Engineer: The target is glyoxalase, with this sequence: MILETYVRVFVDPGVLDRTIDFYRSLLSGVVSLRFAYPQQELELAAVSSEKLSVLIIAGTAEKRVPFEATRLTIKVDNLETMIAALLNGSADQLEPIQTTPVGRKTRFRHADGTVVEYVDHVDPRSTVPQSS

The starting minibinder is: GLLEQQEVVLKMIEAFEKKLKDNKPKTMKEIRRLLNEVFQDFSGAYLAKGFTVEDVINMHMYFVKAAEKFYRANQ

Folding the sequences together gives this model.
């Protein structure tokens, strides 16, 4: 089951604020994330509403390229169940399941060419090993 | 490494929970604004620990769902 969807939007650096304003108005949303990522020369913002979040990635075309292929991030309740459904639907898995600080992720190319990152989450308090 | 990153996430969870307790927000709008504050407050920490852009996106998605859970529990 799909639990949450982030739509990625890419803009030039000088356009970030007006893009935020556009999505705040369009979605009746709230800025739920805003920060600069200086190592990558990117700025990130999220405008969140009850239906979805728009994730705005601002930077020059060169700096955005590594992220532009993936159009969506979708949170699901069970990653293995979603993977089985995707494979049955002729989607191609682009990378194996990877561990993240808050769960797991993988990426698929759908039959129509759309690239989507799929994630599931676990409570980080339950995943931290007793090794420290 | 991953363990250090998970430890940052745990500290952010604690900070978010404290903001919710202290501010007692009544709307999802206010809760989301508090969430942005946590991400800004900890930006030095998660950047120093090597969170990628995609790690931050995924982490933010986790916290948005936690925020919604808090909101529903306090209605």
């Amino acid at each position: 089951m799909i639990l949450e969807t982030y739509v990625r939007v890419f803009v030039d650096p000088g356009v970030l604020d007006r893009t935020i304003d556009f999505y705040r108005s369009l979605l009746s949303g709230v800025v739920s994330l805003r920060f600069a990522y200086p190592q990558q020369e990117l700025e990130l913002a999220a405008v969140s509403s009850e239906k979805l979040s728009v994730l705005i990635i601002a930077g020059t075309a060169e700096k955005r390229v590594p992220f532009e292929a993936t159009r969506l991030t979708i949170k699901v309740d069970n990653l293995e169940t979603m993977i089985a459904a995707l494979l049955n639907g002729s989607a191609d898995q682009l990378e194996p399941i990877q561990t993240t600080p808050v769960g797991r992720k993988t990426r698929f190319r759908h039959a129509d060419g759309t690239v989507v990152e799929y994630v599931d989450h676990v409570d980080p308090r339950s995943t931290v090993p007793q090794s420290s | 490494g991953l363990l250090e990153q998970q430890e940052v996430v745990l500290k952010m969870i604690e900070a978010f929970e404290k903001k919710l307790k202290d501010n007692k927000p009544k709307t999802m709008k206010e809760i989301r604004r508090l969430l942005n504050e946590v991400f800004q407050d900890f930006s030095g920490a998660y950047l120093a620990k090597g969170f990628t852009v995609e790690d931050v996106i995924n982490m933010h998605m986790y916290f948005v769902k936690a925020a919604e859970k808090f909101y529903r529990a306090n209605q």

Analyst: Every structure and outcome here is a model's prediction, with no binding measurements behind it.

Engineer: Is the binder with K65->S and E68->K stronger or weaker than the starting design?

Analyst: Much stronger, as predicted, and it becomes the best design so far. On binder helix 3, K65 forms a salt bridge with target E4, but E68 puts a negative charge beside that same glutamate. In the mutant, K68 takes over the salt bridge and S65 hydrogen-bonds to target K75. Replacing repulsion with attraction probably helps, though neither mutation is assessed alone.

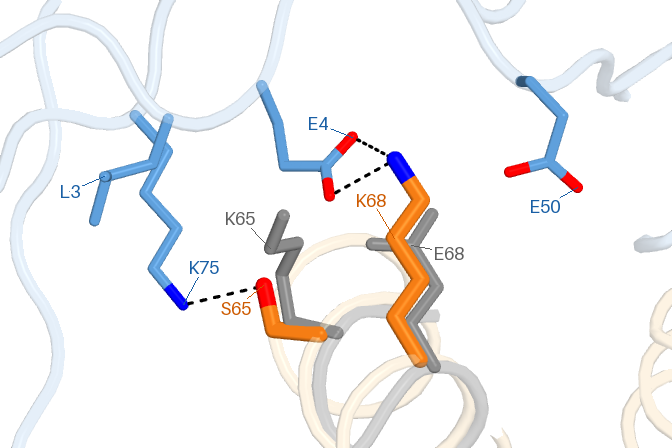
K65->S and E68->K near target E4, E50 and K75, with old side chains gray, new ones orange and target residues blue. These views use one predicted model apiece and draw its polar contacts as dashes; a bond that most other predictions lack is treated as absent in the text.

Engineer: Are L10->D and Y62->F together a gain or a loss for binding?

Analyst: Seemingly neither; the prediction is a wash, so they are not kept. Binder L10 rests against target P124 and R125. The aspartate forms a salt bridge with R125 instead, while binder E17 loses its own, so the changes may cancel. Binder F62 keeps the tyrosine's contacts with target V102 and H121, but not P124.

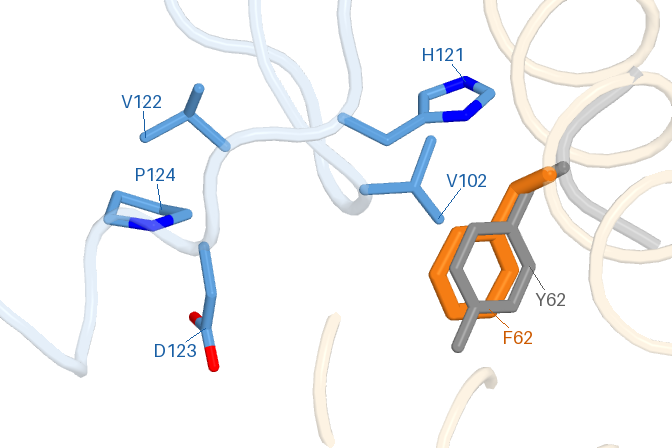
Y62->F beside target V102, H121 and P124.

Engineer: Do K29->V and R33->T raise affinity?

Analyst: No, predicted affinity is essentially unchanged. Both original residues, on binder helix 2, only graze the target around V30. The valine settles against target V30 and the threonine remains marginal, suggesting that these edge positions contribute little.

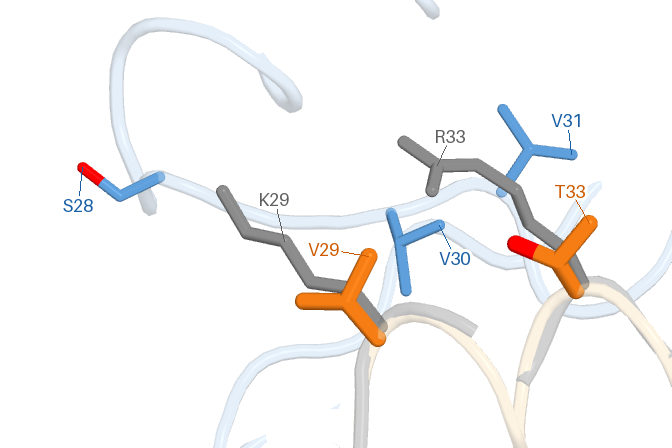
K29->V and R33->T near target S28, V30 and V31.

Engineer: Do N36->L, L47->R and H60->S strengthen binding?

Analyst: No, modelled binding gets far weaker. Binder H60 fits against target Y6, S32 and L33, hydrogen-bonding to Y6 and S32. Serine still reaches Y6 and L33 but loses S32. Leucine at binder position 36 cannot supply the asparagine's hydrogen bond to the target R34 backbone. Binder R47 leaves target Y37 for F35 and the A36 backbone. Losing well-placed polar contacts is a plausible cause, but any of the mutations could contribute.

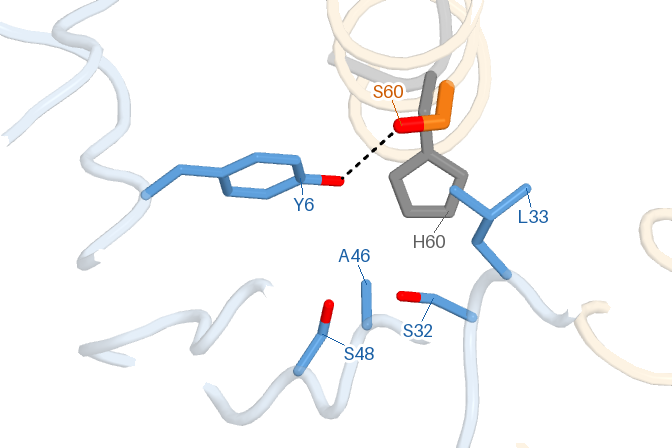
H60->S beside target Y6, S32 and L33.

Engineer: How is binding affected by E54->R and Y62->N?

Analyst: Very negatively in the prediction, which finds no reliable placement for the mutant. Binder E54 originally pairs with target R8, so an arginine there would presumably be repelled. Asparagine removes the binder ring that lies against target V102, H121 and P124. Both explanations are inferred from the old contacts only.

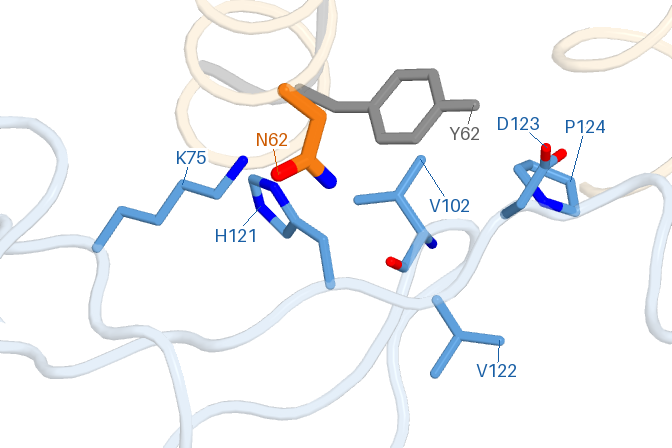
Y62->N laid onto the earlier design's pose, near target V102, H121 and P124.

Engineer: Is the mutant with I13->E and E17->K stronger or weaker than the best design so far?

Analyst: Neither, it is predicted to be about on par. On binder helix 1, I13 touches target P124 and E17 pairs with target R125. The mutations move that salt bridge to position 13, but also put E13 near target D123 and K17 near R125. These like charges carry no clear net cost, perhaps because water screens them.

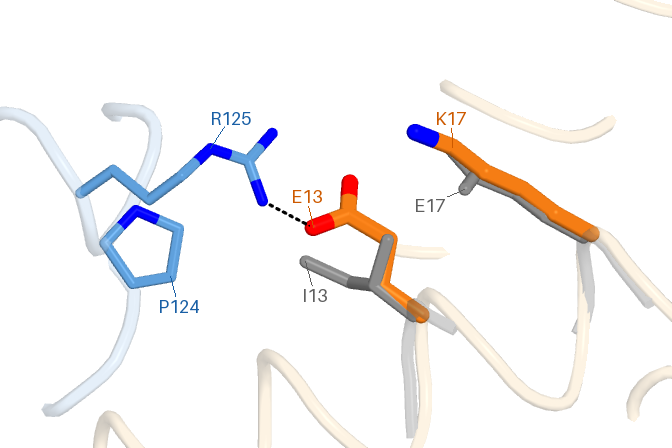
I13->E and E17->K beside target P124 and R125.

Engineer: Would you call I57->M with V64->G a gain or a loss?

Analyst: Seemingly neither, going by the model. Binder I57 contacts target Y6, L44 and L55, while methionine keeps only L55. Glycine gives up the valine's faint contact with target E4 and Y6. Meanwhile, binder E54 gains salt bridges with target K105 and R107, which may offset the lost packing.

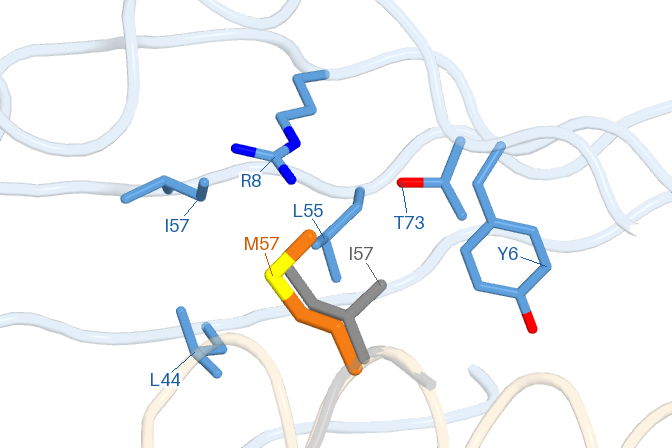
I57->M among target Y6, L44 and L55.

Engineer: Do R33->Q and E54->W improve affinity?

Analyst: No, they reduce predicted affinity. The tryptophan lies against target R8, F67 and E117, but cannot replace the glutamate's salt bridge with R8. Binder Q33 merely gains contact with target V30. The lost charge pair seems the likelier cause, even though the mutation also removes a like charge near target E117.

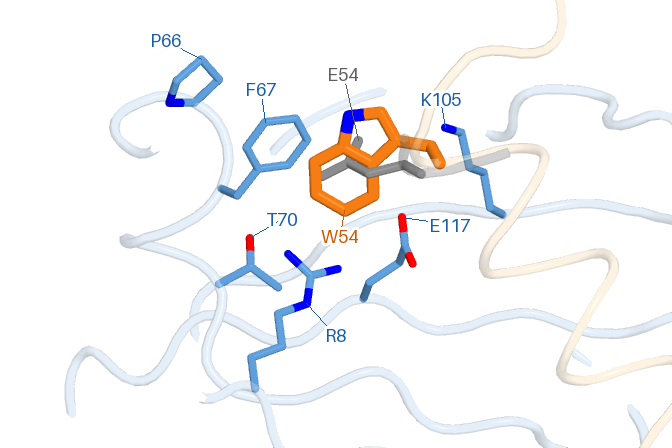
E54->W beside target R8, F67 and E117.

Engineer: Does the binder hold more tightly with N36->K and Y62->F?

Analyst: No, computed binding stays about the same. Binder K36 lies along target V31 and S32 without the asparagine's hydrogen bond to the R34 backbone, so that bond appears dispensable. Binder F62 retains target V102, H121 and P124 and adds D123, suggesting that the ring matters more than the hydroxyl.

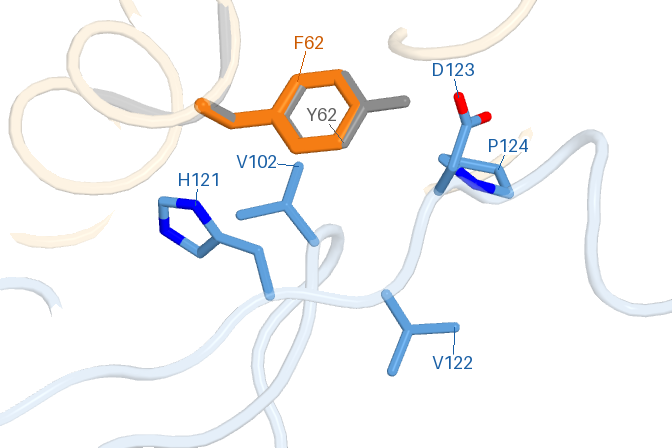
Y62->F near target V102, H121, D123 and P124.

Engineer: What do L2->H and N36->Q do to binding?

Analyst: Very little, in the model. Binder L2 sits against target T99 and P101, whereas histidine only brushes T99. Binder Q36 covers target V31, S32 and L33 but drops the bond to the R34 backbone. Position 36 again seems to accept another polar side chain.

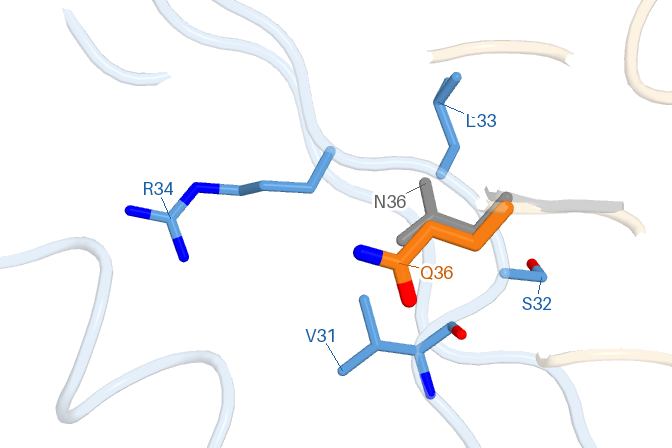
N36->Q along target V31, S32, L33 and R34.

Engineer: Does N58->Y with M61->T make a stronger or weaker binder?

Analyst: Neither, its expected binding is level with the best design so far. Binder M61 spans target E4, Y6, T73, I74 and K75; the shorter threonine keeps Y6 and hydrogen-bonds to H121. Binder Y58 keeps the asparagine's bond to target T100, covers more surface and bonds to the backbone of target G103, R104 and D120. The larger residue may make up for the smaller one.

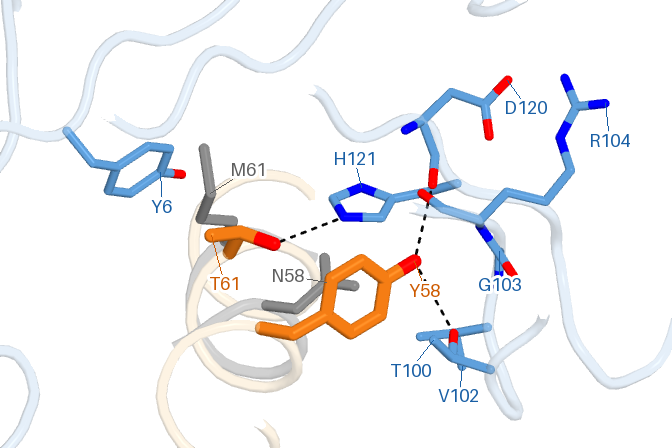
N58->Y and M61->T near target Y6, T100, G103 and H121.

Engineer: Is M28->F with M61->S a gain or a loss, in your view?

Analyst: Seemingly a loss for predicted binding. Binder position 28 makes no lasting target contact either way. Serine at 61, like threonine, reaches target Y6 and H121 but gives up E4, T73, I74 and K75, this time without a tyrosine at binder position 58 to compensate. That may explain the drop, though F28 could also disturb the binder's own fold.

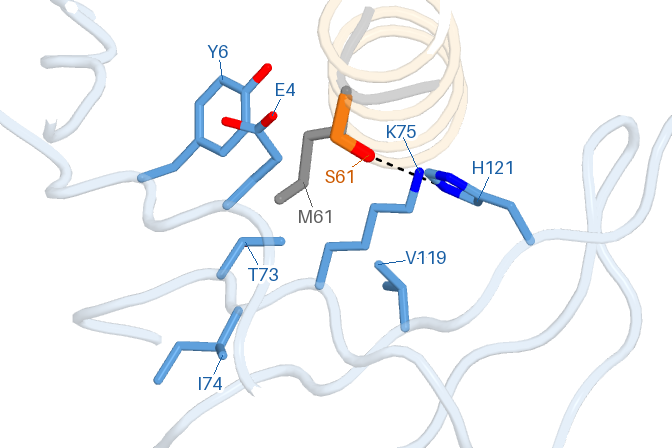
M61->S among target Y6, T73, K75 and H121.

Engineer: Do L10->V and R32->I increase affinity?

Analyst: Yes, predicted affinity improves greatly, and both join the best design so far. Binder V10 keeps the leucine's contacts with target P124 and R125. Binder I32 stays against target V30 and S32 while shedding the arginine's contacts with S48 and S49. Nearby, binder N36 shifts its hydrogen bond from the backbone of target R34 to that of V31. A compact hydrophobic residue may suit the V30 surface, but the contacts do not explain so large a gain or show which mutation supplies it.

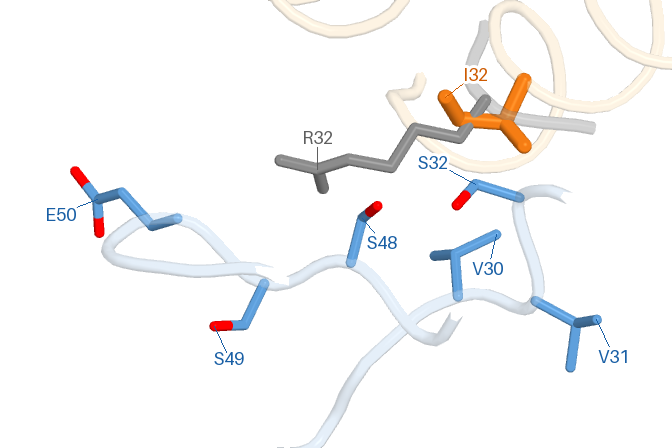
R32->I near target V30, S32, S48 and S49.

Engineer: Do L47->F and I57->R strengthen binding?

Analyst: No, binding is predicted to get much weaker. Binder I57 touches hydrophobic target L55. Arginine reaches target L44 and L55 and pairs with E117, but brings its positive charge close to target R8. That repulsion and the cost of placing a charge among leucines may outweigh the salt bridge. Binder F47 keeps target Y37 but loses F35, which could add to the damage.

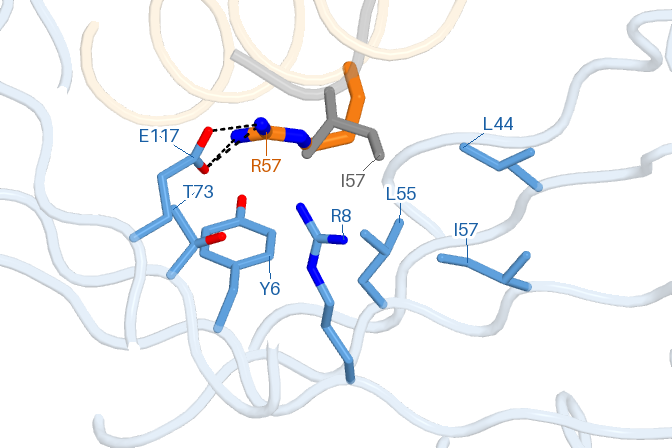
I57->R among target R8, L44, L55 and E117.

Engineer: How is binding affected by E7->Y, Y46->I and Y62->F?

Analyst: Positively, the model predicts, and this mutant becomes the best design so far. Binder E7 has no stable target contact, whereas tyrosine lies against target V128 and hydrogen-bonds to the P129 backbone. Binder L3 also gains V128. Binder I46 keeps target F35, and F62 keeps target V102, H121 and D123. The new contacts point to Y7, and earlier mutants containing Y62->F are neutral, but the tyrosine's effect is not isolated.

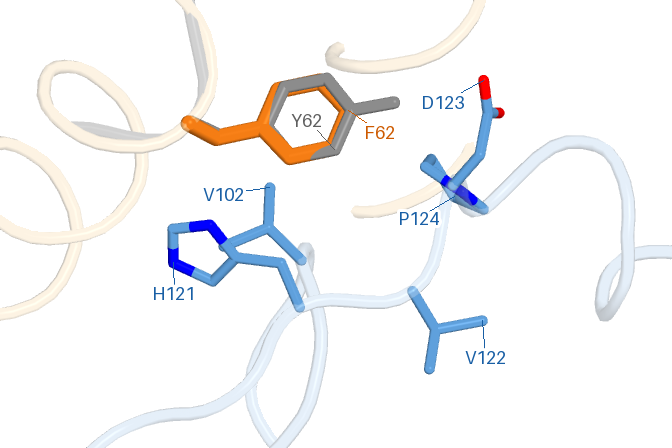
Y62->F beside target V102, H121 and D123.

Engineer: Is the mutant with I32->L and M59->V stronger or weaker?

Analyst: Neither, its computed binding is about on par with the best design so far. Binder L32 touches target V30 and S32 just as isoleucine does, and binder V59 keeps the methionine's contact with target V102. Both sites seem to tolerate a different hydrophobic shape.

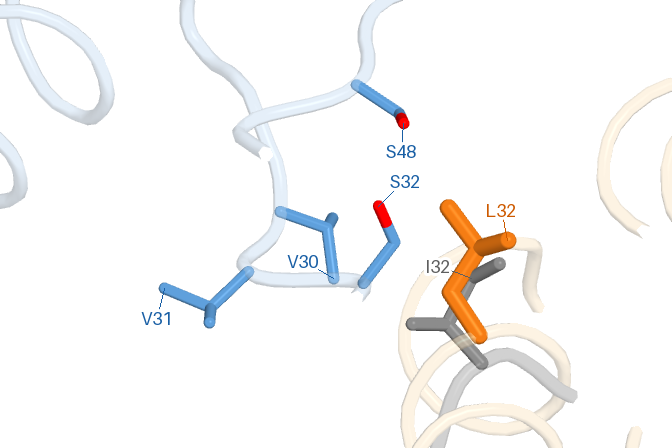
I32->L beside target V30 and S32.

Engineer: Do N58->I and K68->R bring a gain in affinity?

Analyst: No, modelled affinity is about the same. Binder R68 preserves the lysine's salt bridge with target E4 and its bonds to the backbone of target S49 and E50, so either positive residue appears to serve. Binder I58 loses the hydrogen bond to target T100, but contacts target K105 and V119 and bonds to H121 through its own backbone.

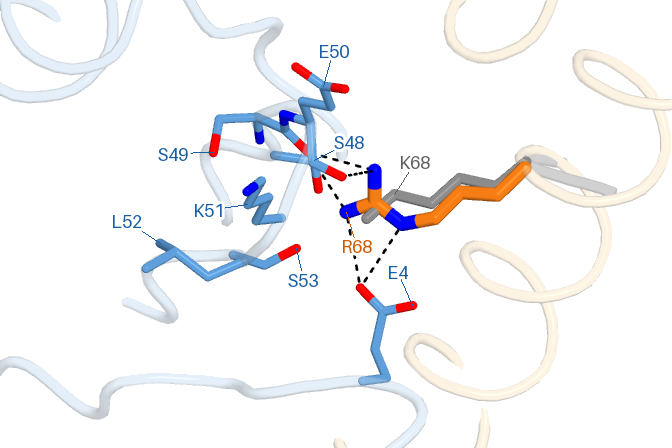
K68->R near target E4, S49 and E50.

Engineer: Which design is best overall?

Analyst: The one carrying E7->Y, L10->V, R32->I, Y46->I, Y62->F, K65->S and E68->K, which is predicted to bind far better than the start, with a confidently modelled interface. Its sequence is: GLLEQQYVVVKMIEAFEKKLKDNKPKTMKEIIRLLNEVFQDFSGAILAKGFTVEDVINMHMFFVSAAKKFYRANQ

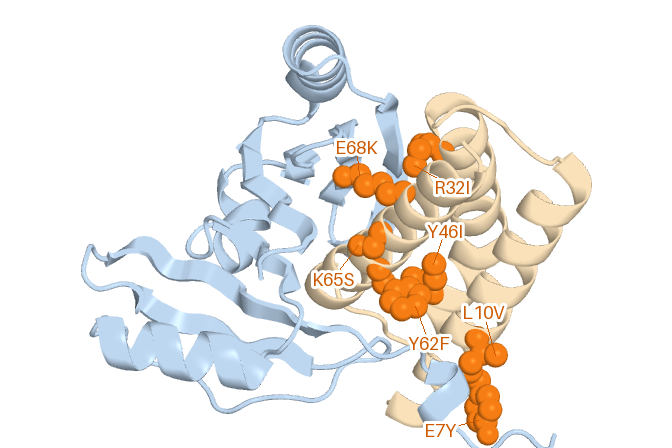
The whole final complex, with the target pale blue, the binder pale orange and side chains that differ from the start as orange spheres.

Engineer: What does this target want from a binder?

Analyst: The predictions favor an interface centered on binder helix 3, with charges matched to the target: glutamate at 54 for target R8, and lysine or arginine at 68 for target E4, alongside serine at 65. They also favor a hydrophobic residue at 57 against target L55, histidine at 60 for target Y6 and S32, methionine at 61 reaching target T73 and K75, and an aromatic ring at 62 against target V102 and H121.

On the other binder helices, they favor tyrosine at 7 and valine at 10 for the target stretch from P124 to P129, isoleucine or leucine at 32 for target V30, and isoleucine at 46 with leucine at 47 for the target's F35 and Y37 patch. Binder positions 13, 17, 29, 36 and 58 look more permissive.

The predictions disfavor losing the acid at binder position 54, placing arginine at 57 or an acid at 68, removing the ring at 62, and shrinking 60 or 61 without compensation. Because the mutations come in groups, each of these preferences remains an inference.